Antibody variants against a bacterial molybdopterin synthase sulfur carrier subunit

The binder covers a patch of the molybdopterin synthase sulfur carrier subunit where strands expose hydrophobic side chains, flanked by basic residues and leading into a glycine-rich C-terminal tail. All structures and outcomes here are computed predictions, untested by experiment.

Target sequence: MRILLPTHVQSYTGGTAELDLPDAPTLAALFVELDARYPGLRFRVIDEQGAMRPHFKAFVNGEIERDMRAALPAGAEVMLVAALSGG

Starting antibody Fv: VH: QVQLQQSGPRLVRPSQTLSLTCAISGDSITKKFRMWSWIRQSPSRGLEWLGRTEVYGGQSNYYAVSVKSRITVNPDTSRNQFTLQLNSVTPEDTALYYCARFQGSYSGSLMSHYWGQGTLVTVSS VL: QSALTQPASVSGSPGQSITISCTGTSSDVIDYDFVSWYQQHPDKAPKVLLYDVSKRPSGVSSRFSGSKSGNTASLTISGLQAEDQADYHCSSLTDSGNTVFGGGTKLTVL

Structure prediction before any mutation:
Amino acid sequence: MRILLPTHVQSYTGGTAELDLPDAPTLAALFVELDARYPGLRFRVIDEQGAMRPHFKAFVNGEIERDMRAALPAGAEVMLVAALSGG
Amino acid sequence: QVQLQQSGPRLVRPSQTLSLTCAISGDSITKKFRMWSWIRQSPSRGLEWLGRTEVYGGQSNYYAVSVKSRITVNPDTSRNQFTLQLNSVTPEDTALYYCARFQGSYSGSLMSHYWGQGTLVTVSS
Amino acid sequence: QSALTQPASVSGSPGQSITISCTGTSSDVIDYDFVSWYQQHPDKAPKVLLYDVSKRPSGVSSRFSGSKSGNTASLTISGLQAEDQADYHCSSLTDSGNTVFGGGTKLTVL
């Protein structure tokens, strides 16, 4: 599973913008795995209710996915996009 | 080049609906990561973000709390434009209105910032 | 009332450096990684100077720089020039995904 990160979370990965991880069944599971490797990353993007913060979006194989529990395709590309509202 | 062209009436009576249009050239309203926004400016309140629409992957709208009960931002994909409707206007809605394209950030993305020319709308009887 | 506070005015002489602050209420409302800065000359639309705190779009002078610390973002203009006389606005995002603007700062070049 290929993960593309916006600059806003790259401080958690030491500046790495692209990750290759084992397939996760859902976005929720993916962010649990990301946080285990990069502490703090999940809460930066996901709120205390488990919802993605509105100024972040996830794209799975180029299509927006708003359901944190939806099944992810095998070998999916997940792109995290941060809003630039105000600029 | 990308251009945002505004149109709409400059005078609106109190209690009526303010309607403005922003026509897009050199870009498509449905392209990913675009945030199609309305902002107004007045001497007393400065710049005030009113709302936006995001059209790609299904429509998502975001509205400022101060106008949430009265505002609608509508995309029109067939005409490549978006509109502002602000209901039940008062003289406090008198302002210079701008449309703008903001863009989401992703790794390696080119930042782009385009504003319409501005439309001064007066709300008066 | 704006969720982002800027000084109403600042001034400086040509060649000096000046800093304009943009301070929010708290980090659990304002996401300070999403601060943008705009320059606005009279009768013109705002022009973006900085986004994501410190990034400059193509064509913006390196005299403009940005930083943040805690609840405060700062725009620094070095080598102040007469054409820098303008209004300066900050903006950010709330935890609800809404945009907020600061009240604006008038920069006078003496």
């Amino acid at each position: 599973m290929r993960i593309l990160l916006p600059t806003h979370v790259q401080s958690y990965t030491g500046g790495t913008a692209e990750l290759d991880l084992p397939d996760a069944p859902t976005l929720a599971a993916l962010f649990v795995e990301l946080d285990a490797r990069y502490p703090g990353l999940r809460f930066r993007v996901i709120d205390e209710q488990g919802a993605m913060r509105p100024h972040f979006k996830a794209f799975v194989n180029g299509e927006i996915e708003r359901d944190m529990r939806a099944a992810l395709p095998a070998g999916a590309e997940v792109m995290l996009v941060a809003a630039l509202s105000g600029g | 080049q990308v251009q945002l062209q505004q149109s709409g009436p400059r005078l609106v009576r109190p209690s009526q609906t303010l309607s403005l249009t922003c026509a897009i050239s050199g870009d498509s309203i449905t392209k990913k990561f675009r945030m199609w926004s309305w902002i107004r400016q007045s001497p007393s309140r400065g710049l005030e973000w009113l709302g936006r629409t995001e059209v790609y992957g299904g429509q998502s709208n975001y509205y400022a709390v101060s106008v949430k009960s009265r505002i609608t931002v509508n995309p029109d994909t067939s005409r490549n434009q978006f509109t502002l409707q602000l209901n039940s206007v008062t003289p406090e809605d008198t302002a210079l209105y701008y449309c703008a394209r903001f863009q989401g950030s992703y790794s390696g993305s080119l930042m782009s910032h385009y504003w319409g020319q501005g439309t001064l709308v007066t709300v008066s009887s | 009332q704006s969720a982002l506070t800027q000084p109403a005015s600042v001034s400086g002489s040509p060649g000096q450096s000046i800093t304009i602050s943009c301070t929010g209420t708290s980090s659990d409302v304002i996401d300070y990684d999403f601060v943008s800065w705009y320059q606005q000359h009279p009768d013109k639309a705002p022009k973006v100077l900085l986004y994501d705190v410190s990034k400059r779009p193509s064509g913006v002078s390196s005299r403009f720089s940005g930083s943040k610390s805690g609840n405060t973002a700062s725009l620094t203009i070095s080598g102040l020039q007469a054409e820098d006389q303008a209004d300066y606005h900050c903006s950010s995002l709330t935890d609800s995904g809404n945009t907020v603007f600061g009240g604006g700062t008038k920069l006078t070049v003496l």

Binder residues carry H: for the heavy chain or L: for the light chain, and target residues have no prefix. Numbering is sequential along each chain. The starting design is the first running best, and each candidate is built on the running best of the moment.

Would the H:F102→Y/L:G97→K candidate be preferred over the running best?

Result: No, the running best is predicted to bind far better. H:F102 in CDR-H3 rests against G86 in the tail, while L:G97 in CDR-L3 only grazes P54 and H55. The larger side chains may crowd these sites, but the candidate has no reliable modelled complex to show this.

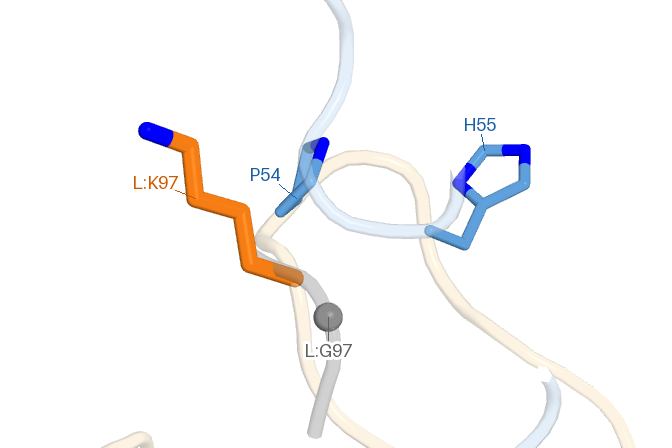
L:G97→K near P54 and H55, with the old residue in gray, the new in orange and the target's residues in blue. The close-ups each come from a single predicted structure, whose polar contacts are dashed; the text goes by what most predictions agree on, which may be fewer bonds.

Does H:F102→S/H:G104→Y/H:S107→G leave affinity intact?

Result: No, predicted affinity drops sharply. These CDR-H3 mutations remove the ring against G86 and alter positions that skim V81 through L84 (H:G104) and the region around P6 (H:S107). The candidate cannot be placed confidently on the target, so the cause is unresolved.

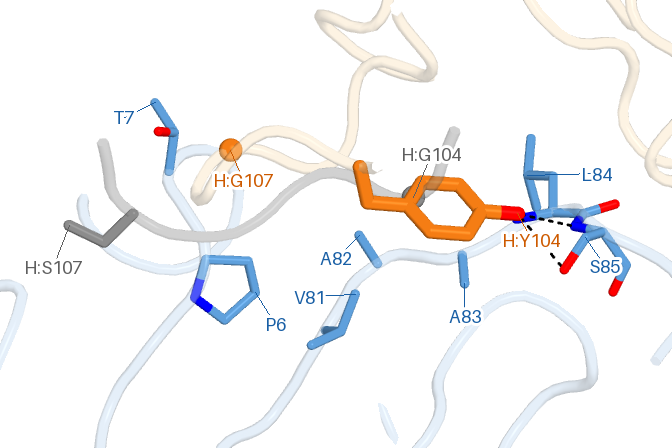
H:G104→Y/H:S107→G with P6, T7 and V81 through S85.

Is binding preserved in the H:Y56→W/H:Q103→G/H:G104→Y candidate?

Result: Preserved and improved, in the prediction, making this the running best. Where glycine offered little, H:Y104 lies against H55, K57 and V81 through A83, and hydrogen bonds to K57. In CDR-H2, H:W56 adds K57 and I64 to the existing F59 contact, while H:G103 keeps the backbone bond to L84. Filling the space at H:104 plausibly outweighs the lost salt bridge from H:E54 to K57, though no mutation is isolated.

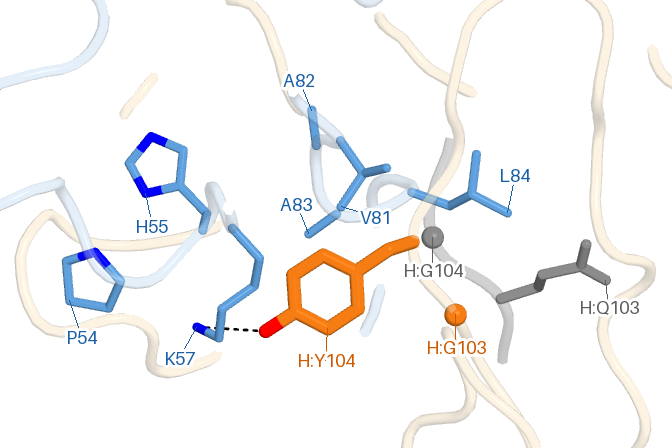
H:G104→Y/H:Q103→G with H55, K57 and V81 through L84.

Does H:W56→Y/H:S60→D make this a weaker binder?

Result: Not weaker; it is predicted to be far stronger and becomes the running best. In CDR-H2, H:S60 hardly reaches R66, whereas H:D60 forms salt bridges with K57 and R66. The restored H:Y56 still covers F59 and I64, its backbone bonds to R66, and H:E54 regains K57. Matching acidic side chains to this basic patch is a likely contributor.

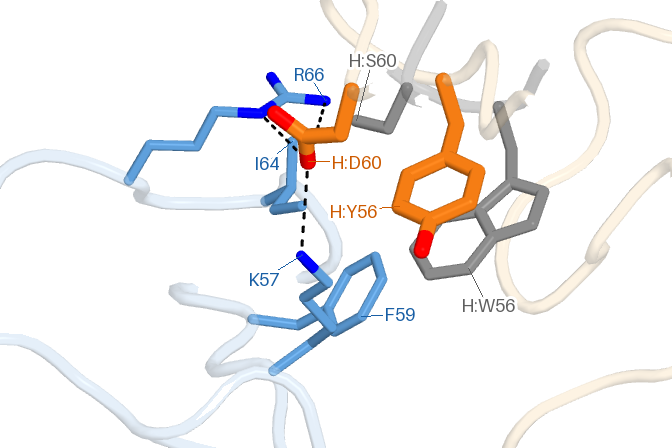
H:W56→Y/H:S60→D with K57, F59, I64 and R66.

Is the H:G57→W/H:F102→N/H:Y104→Q version a better binder than the running best?

Result: No, it is modelled as much poorer. H:W57 in CDR-H2 gains packing on K57, F59 and I64, and H:N102 trades the G86 contact for hydrogen bonds to the tail's backbone. H:Q104, however, loses P54, H55 and K57. The new contacts apparently cannot replace the CDR-H3 rings.

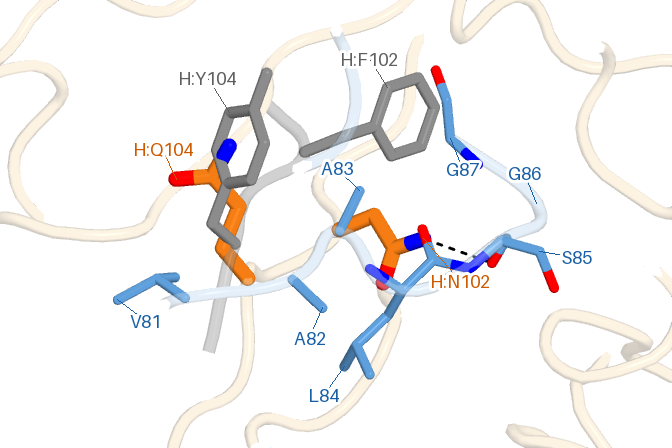
H:Y104→Q/H:F102→N with V81 through G87.

Is H:S105→D/L:L93→I expected to increase affinity?

Result: No; little change is expected, and the running best stays. H:D105 in CDR-H3 keeps the backbone bond to A82 and adds T7 and H8 contacts, though H:D60 loses its bridge to K57. In CDR-L3, L:I93 retains H55 and reaches S85, suggesting that a similar hydrophobic side chain fits.

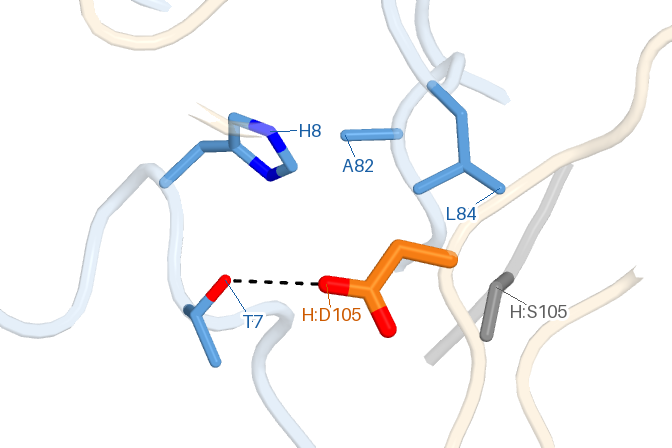
H:S105→D with T7, H8, A82 and L84.

Would H:G57→K/H:Y104→G be preferred for engaging the target?

Result: No, the running best has far higher predicted affinity. H:K57 gains a salt bridge to E63, but glycine at H:104 gives up the tyrosine's broad packing and its bond to the P54 backbone. The emptied space is the likelier cause.

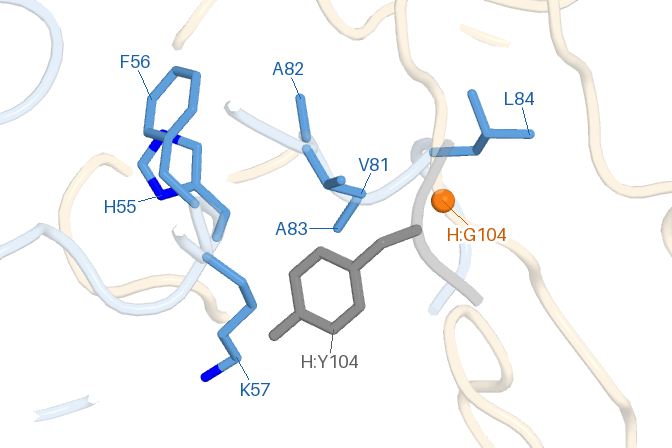
H:Y104→G with H55 through K57 and V81 through L84.

Does H:M35→L/H:G57→M/H:Y106→F leave affinity intact?

Result: Yes, computed affinity is about the same, and the mutations are not carried forward. H:L35 in CDR-H1 keeps A83 but loses G87, and H:M57 preserves the backbone bond to R66. In CDR-H3, the H:106 ring moves from L4, L5 and M79 to V81. New G87 contacts from H:S37 and H:W49 may offset the losses.

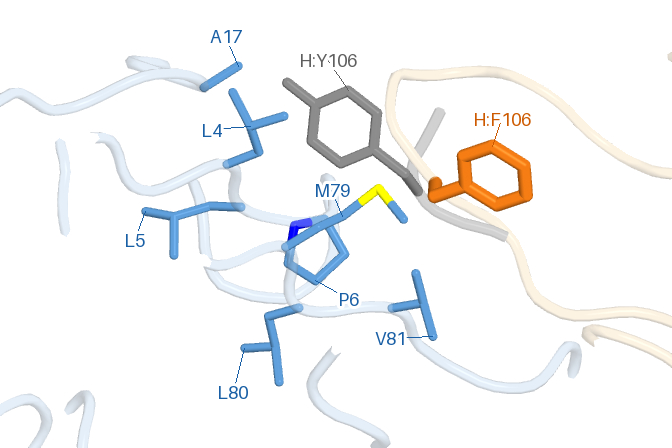
H:Y106→F with L4, L5, M79 and V81.

Is binding preserved with L:D31→Y?

Result: No, predicted binding is greatly reduced. This CDR-L1 position still touches H55 but no longer forms a salt bridge with the helix residue R44. As the only mutation, it suggests that a small acidic side chain suits this spot much better than a neutral ring.

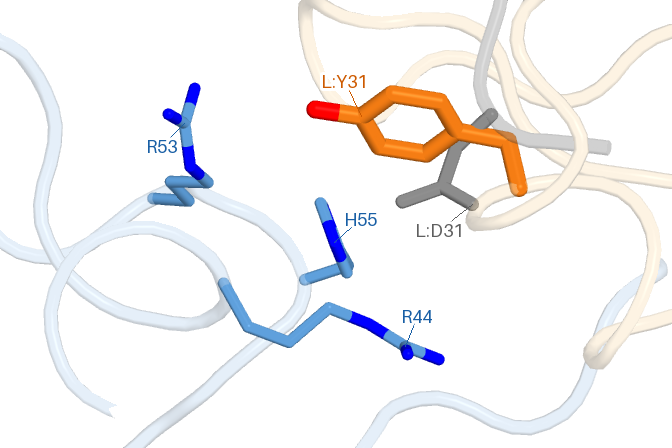
L:D31→Y with R44, R53 and H55.

Does H:H113→R/L:S91→D weaken the binder?

Result: Yes, it is predicted to be weaker. H:H113 in CDR-H3 hydrogen bonds to S85, whereas arginine merely brushes L84. L:D91 in CDR-L3 gains bonds to S85 and the G86 backbone, but burying new charges around the tail may cost more than those bonds return.

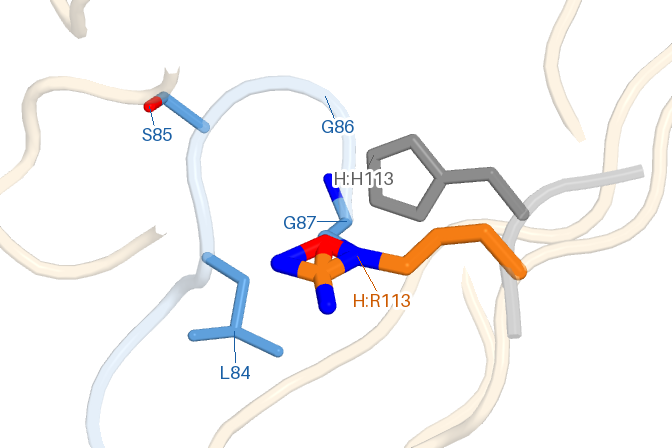
H:H113→R with L84 through G87.

Is H:K32→L/H:Y106→A/L:D33→E a better binder than the running best?

Result: No, it is computed to be far poorer. H:L32 in CDR-H1 keeps F59 but loses the bond to the G62 backbone. H:A106 keeps M79 but loses L4 and L5. In CDR-L1, L:E33 loses the R44 salt bridge despite retaining its charge, so length may matter. Any of these losses could contribute.

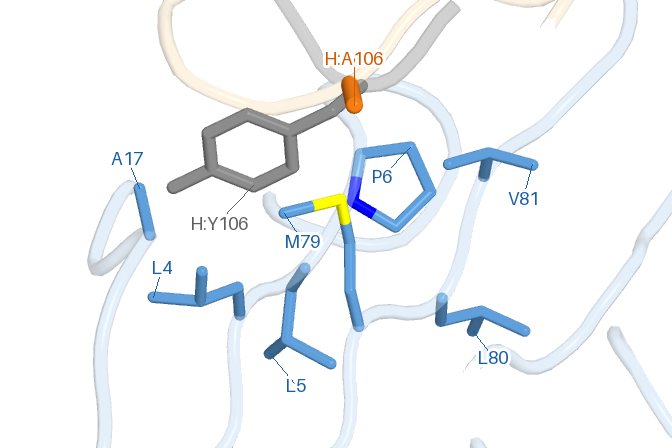
H:Y106→A with L4, L5, M79 and V81.

Is H:Y106→F alone expected to increase affinity?

Result: No; a decrease is expected. The ring keeps M79 and gains V81 but leaves L4 and L5, so the hydroxyl may help position it. The earlier candidate containing this mutation holds level, perhaps because its other mutations compensate.

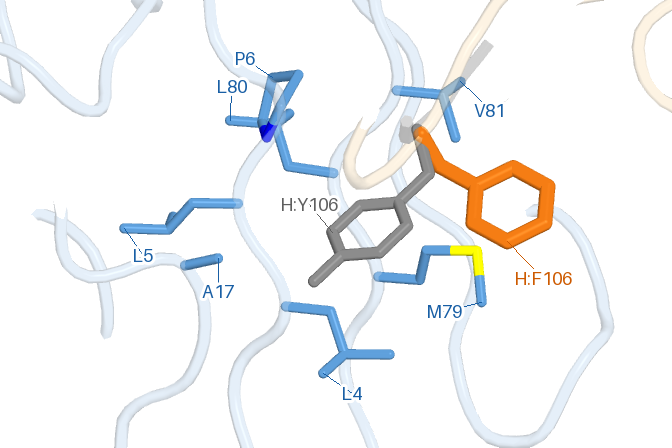
H:Y106→F with L4 through P6 and M79 through V81.

Would L:L93→S be preferred over the running best?

Result: No, the running best is modelled to bind far better. Leucine sits against H55, while serine only skims S85, and the bridge from H:D60 to K57 also disappears. That bridge is lost in the tolerated isoleucine candidate too, which points to the missing hydrophobic bulk as the cause.

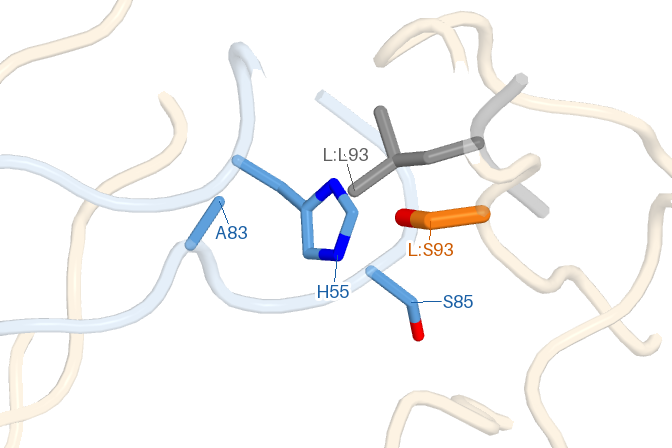
L:L93→S with H55, A83 and S85.

Does H:Y56→W/H:Y104→N/L:D31→Y leave affinity intact?

Result: No, predicted affinity falls steeply. No dependable binding geometry emerges, so the new contacts are unknown. The candidate changes the ring over F59 and I64, removes the one between H55 and V81, and repeats the unfavorable mutation beside R44.

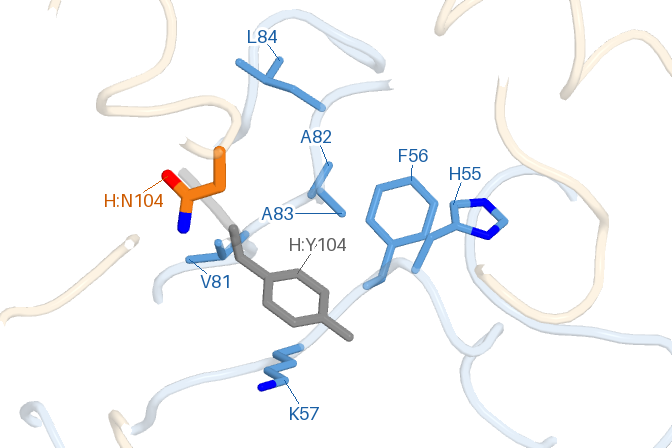
H:Y104→N with H55 through K57 and V81 through L84.

Is binding preserved with H:F102→G/H:Y104→E?

Result: No, modelled binding is much reduced. H:G102 gives up the packing on G86 and G87. H:E104 keeps V81 through A83 and forms a salt bridge to K57, but loses P54 and H55. A favorable charge pair seems insufficient to replace the aromatic surfaces.

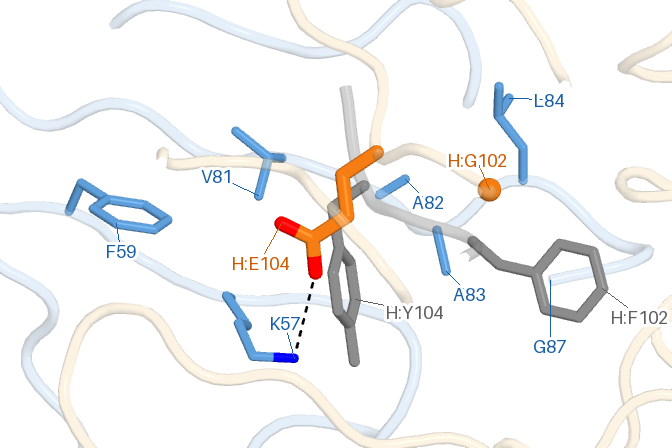
H:Y104→E/H:F102→G with K57, V81 through L84 and G87.

Does H:S105→W/L:L93→A make the binder weaker?

Result: Yes, weaker binding is predicted. H:W105 adds packing on P6 and T7 and keeps the A82 backbone bond, while L:A93 touches G86 instead of H55. Losing H55 echoes the serine candidate, although the tryptophan's effect cannot be separated.

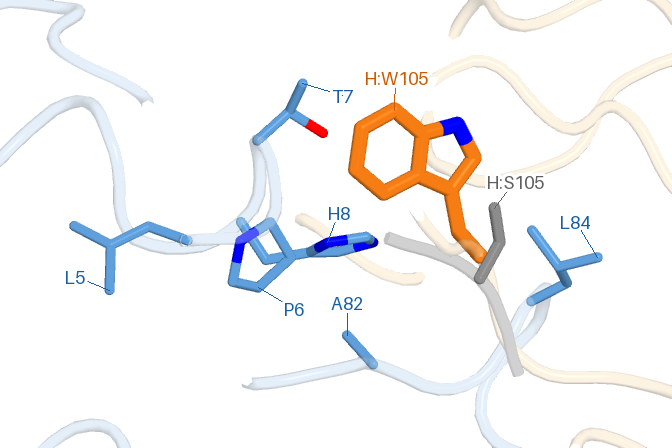
H:S105→W with P6, T7, A82 and L84.

Is the L:D52→M version a better binder than the running best?

Result: Yes, it is predicted to be better and is carried forward. This CDR-L2 position gives up a hydrogen bond to H8 but still lies against it and now reaches L84. A flexible nonpolar side chain probably suits that leucine better than a charge does, though contacts also shift elsewhere, including gains at G87.

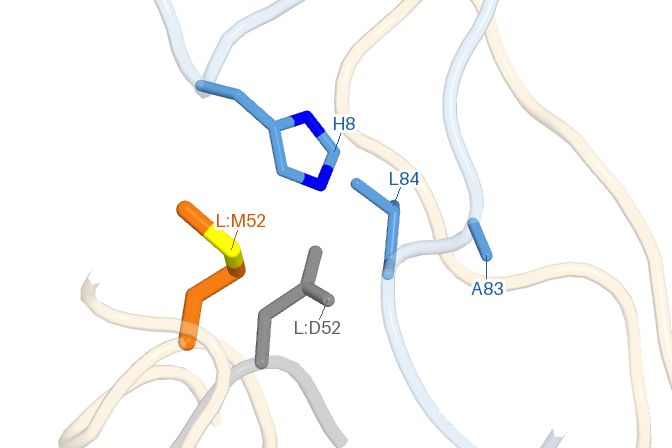
L:D52→M with H8, A83 and L84.

The overall best carries H:S60→D/H:Q103→G/H:G104→Y/L:D52→M. It has a confidently modelled interface and is predicted to bind far better than the start.

Final sequence: VH: QVQLQQSGPRLVRPSQTLSLTCAISGDSITKKFRMWSWIRQSPSRGLEWLGRTEVYGGQDNYYAVSVKSRITVNPDTSRNQFTLQLNSVTPEDTALYYCARFGYSYSGSLMSHYWGQGTLVTVSS VL: QSALTQPASVSGSPGQSITISCTGTSSDVIDYDFVSWYQQHPDKAPKVLLYMVSKRPSGVSSRFSGSKSGNTASLTISGLQAEDQADYHCSSLTDSGNTVFGGGTKLTVL

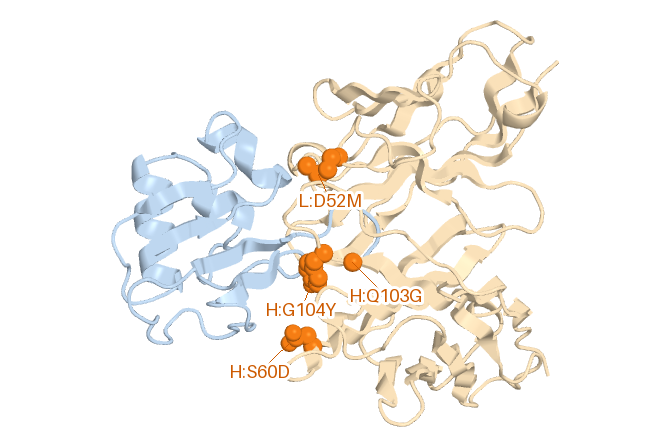
The whole final complex, with the target in pale blue, the binder in pale orange and side chains that differ from the start as orange spheres.

The predictions favor aromatic side chains in CDR-H3: tyrosine at H:104 between H55, K57 and the V81 strand, phenylalanine at H:102 against the terminal glycines, and tyrosine at H:106 beside M79. The evidence for H:102 and H:104 comes only from combined mutations. Single mutations support hydrophobic side chains at L:93, against H55, and at L:52, against H8 and L84.

Near the basic residues, the predictions favor aspartate at H:60, facing K57 and R66, together with tyrosine at H:56 over F59 and I64. They also favor keeping L:D31 and, less certainly, L:D33, although their R44 salt bridges are absent from the final model. They disfavor shrinking L:93, removing the CDR-H3 rings and adding charges at H:113 and L:91 together. An extra hydrogen bond or salt bridge is generally not predicted to repay the loss of well-fitted packing on this surface.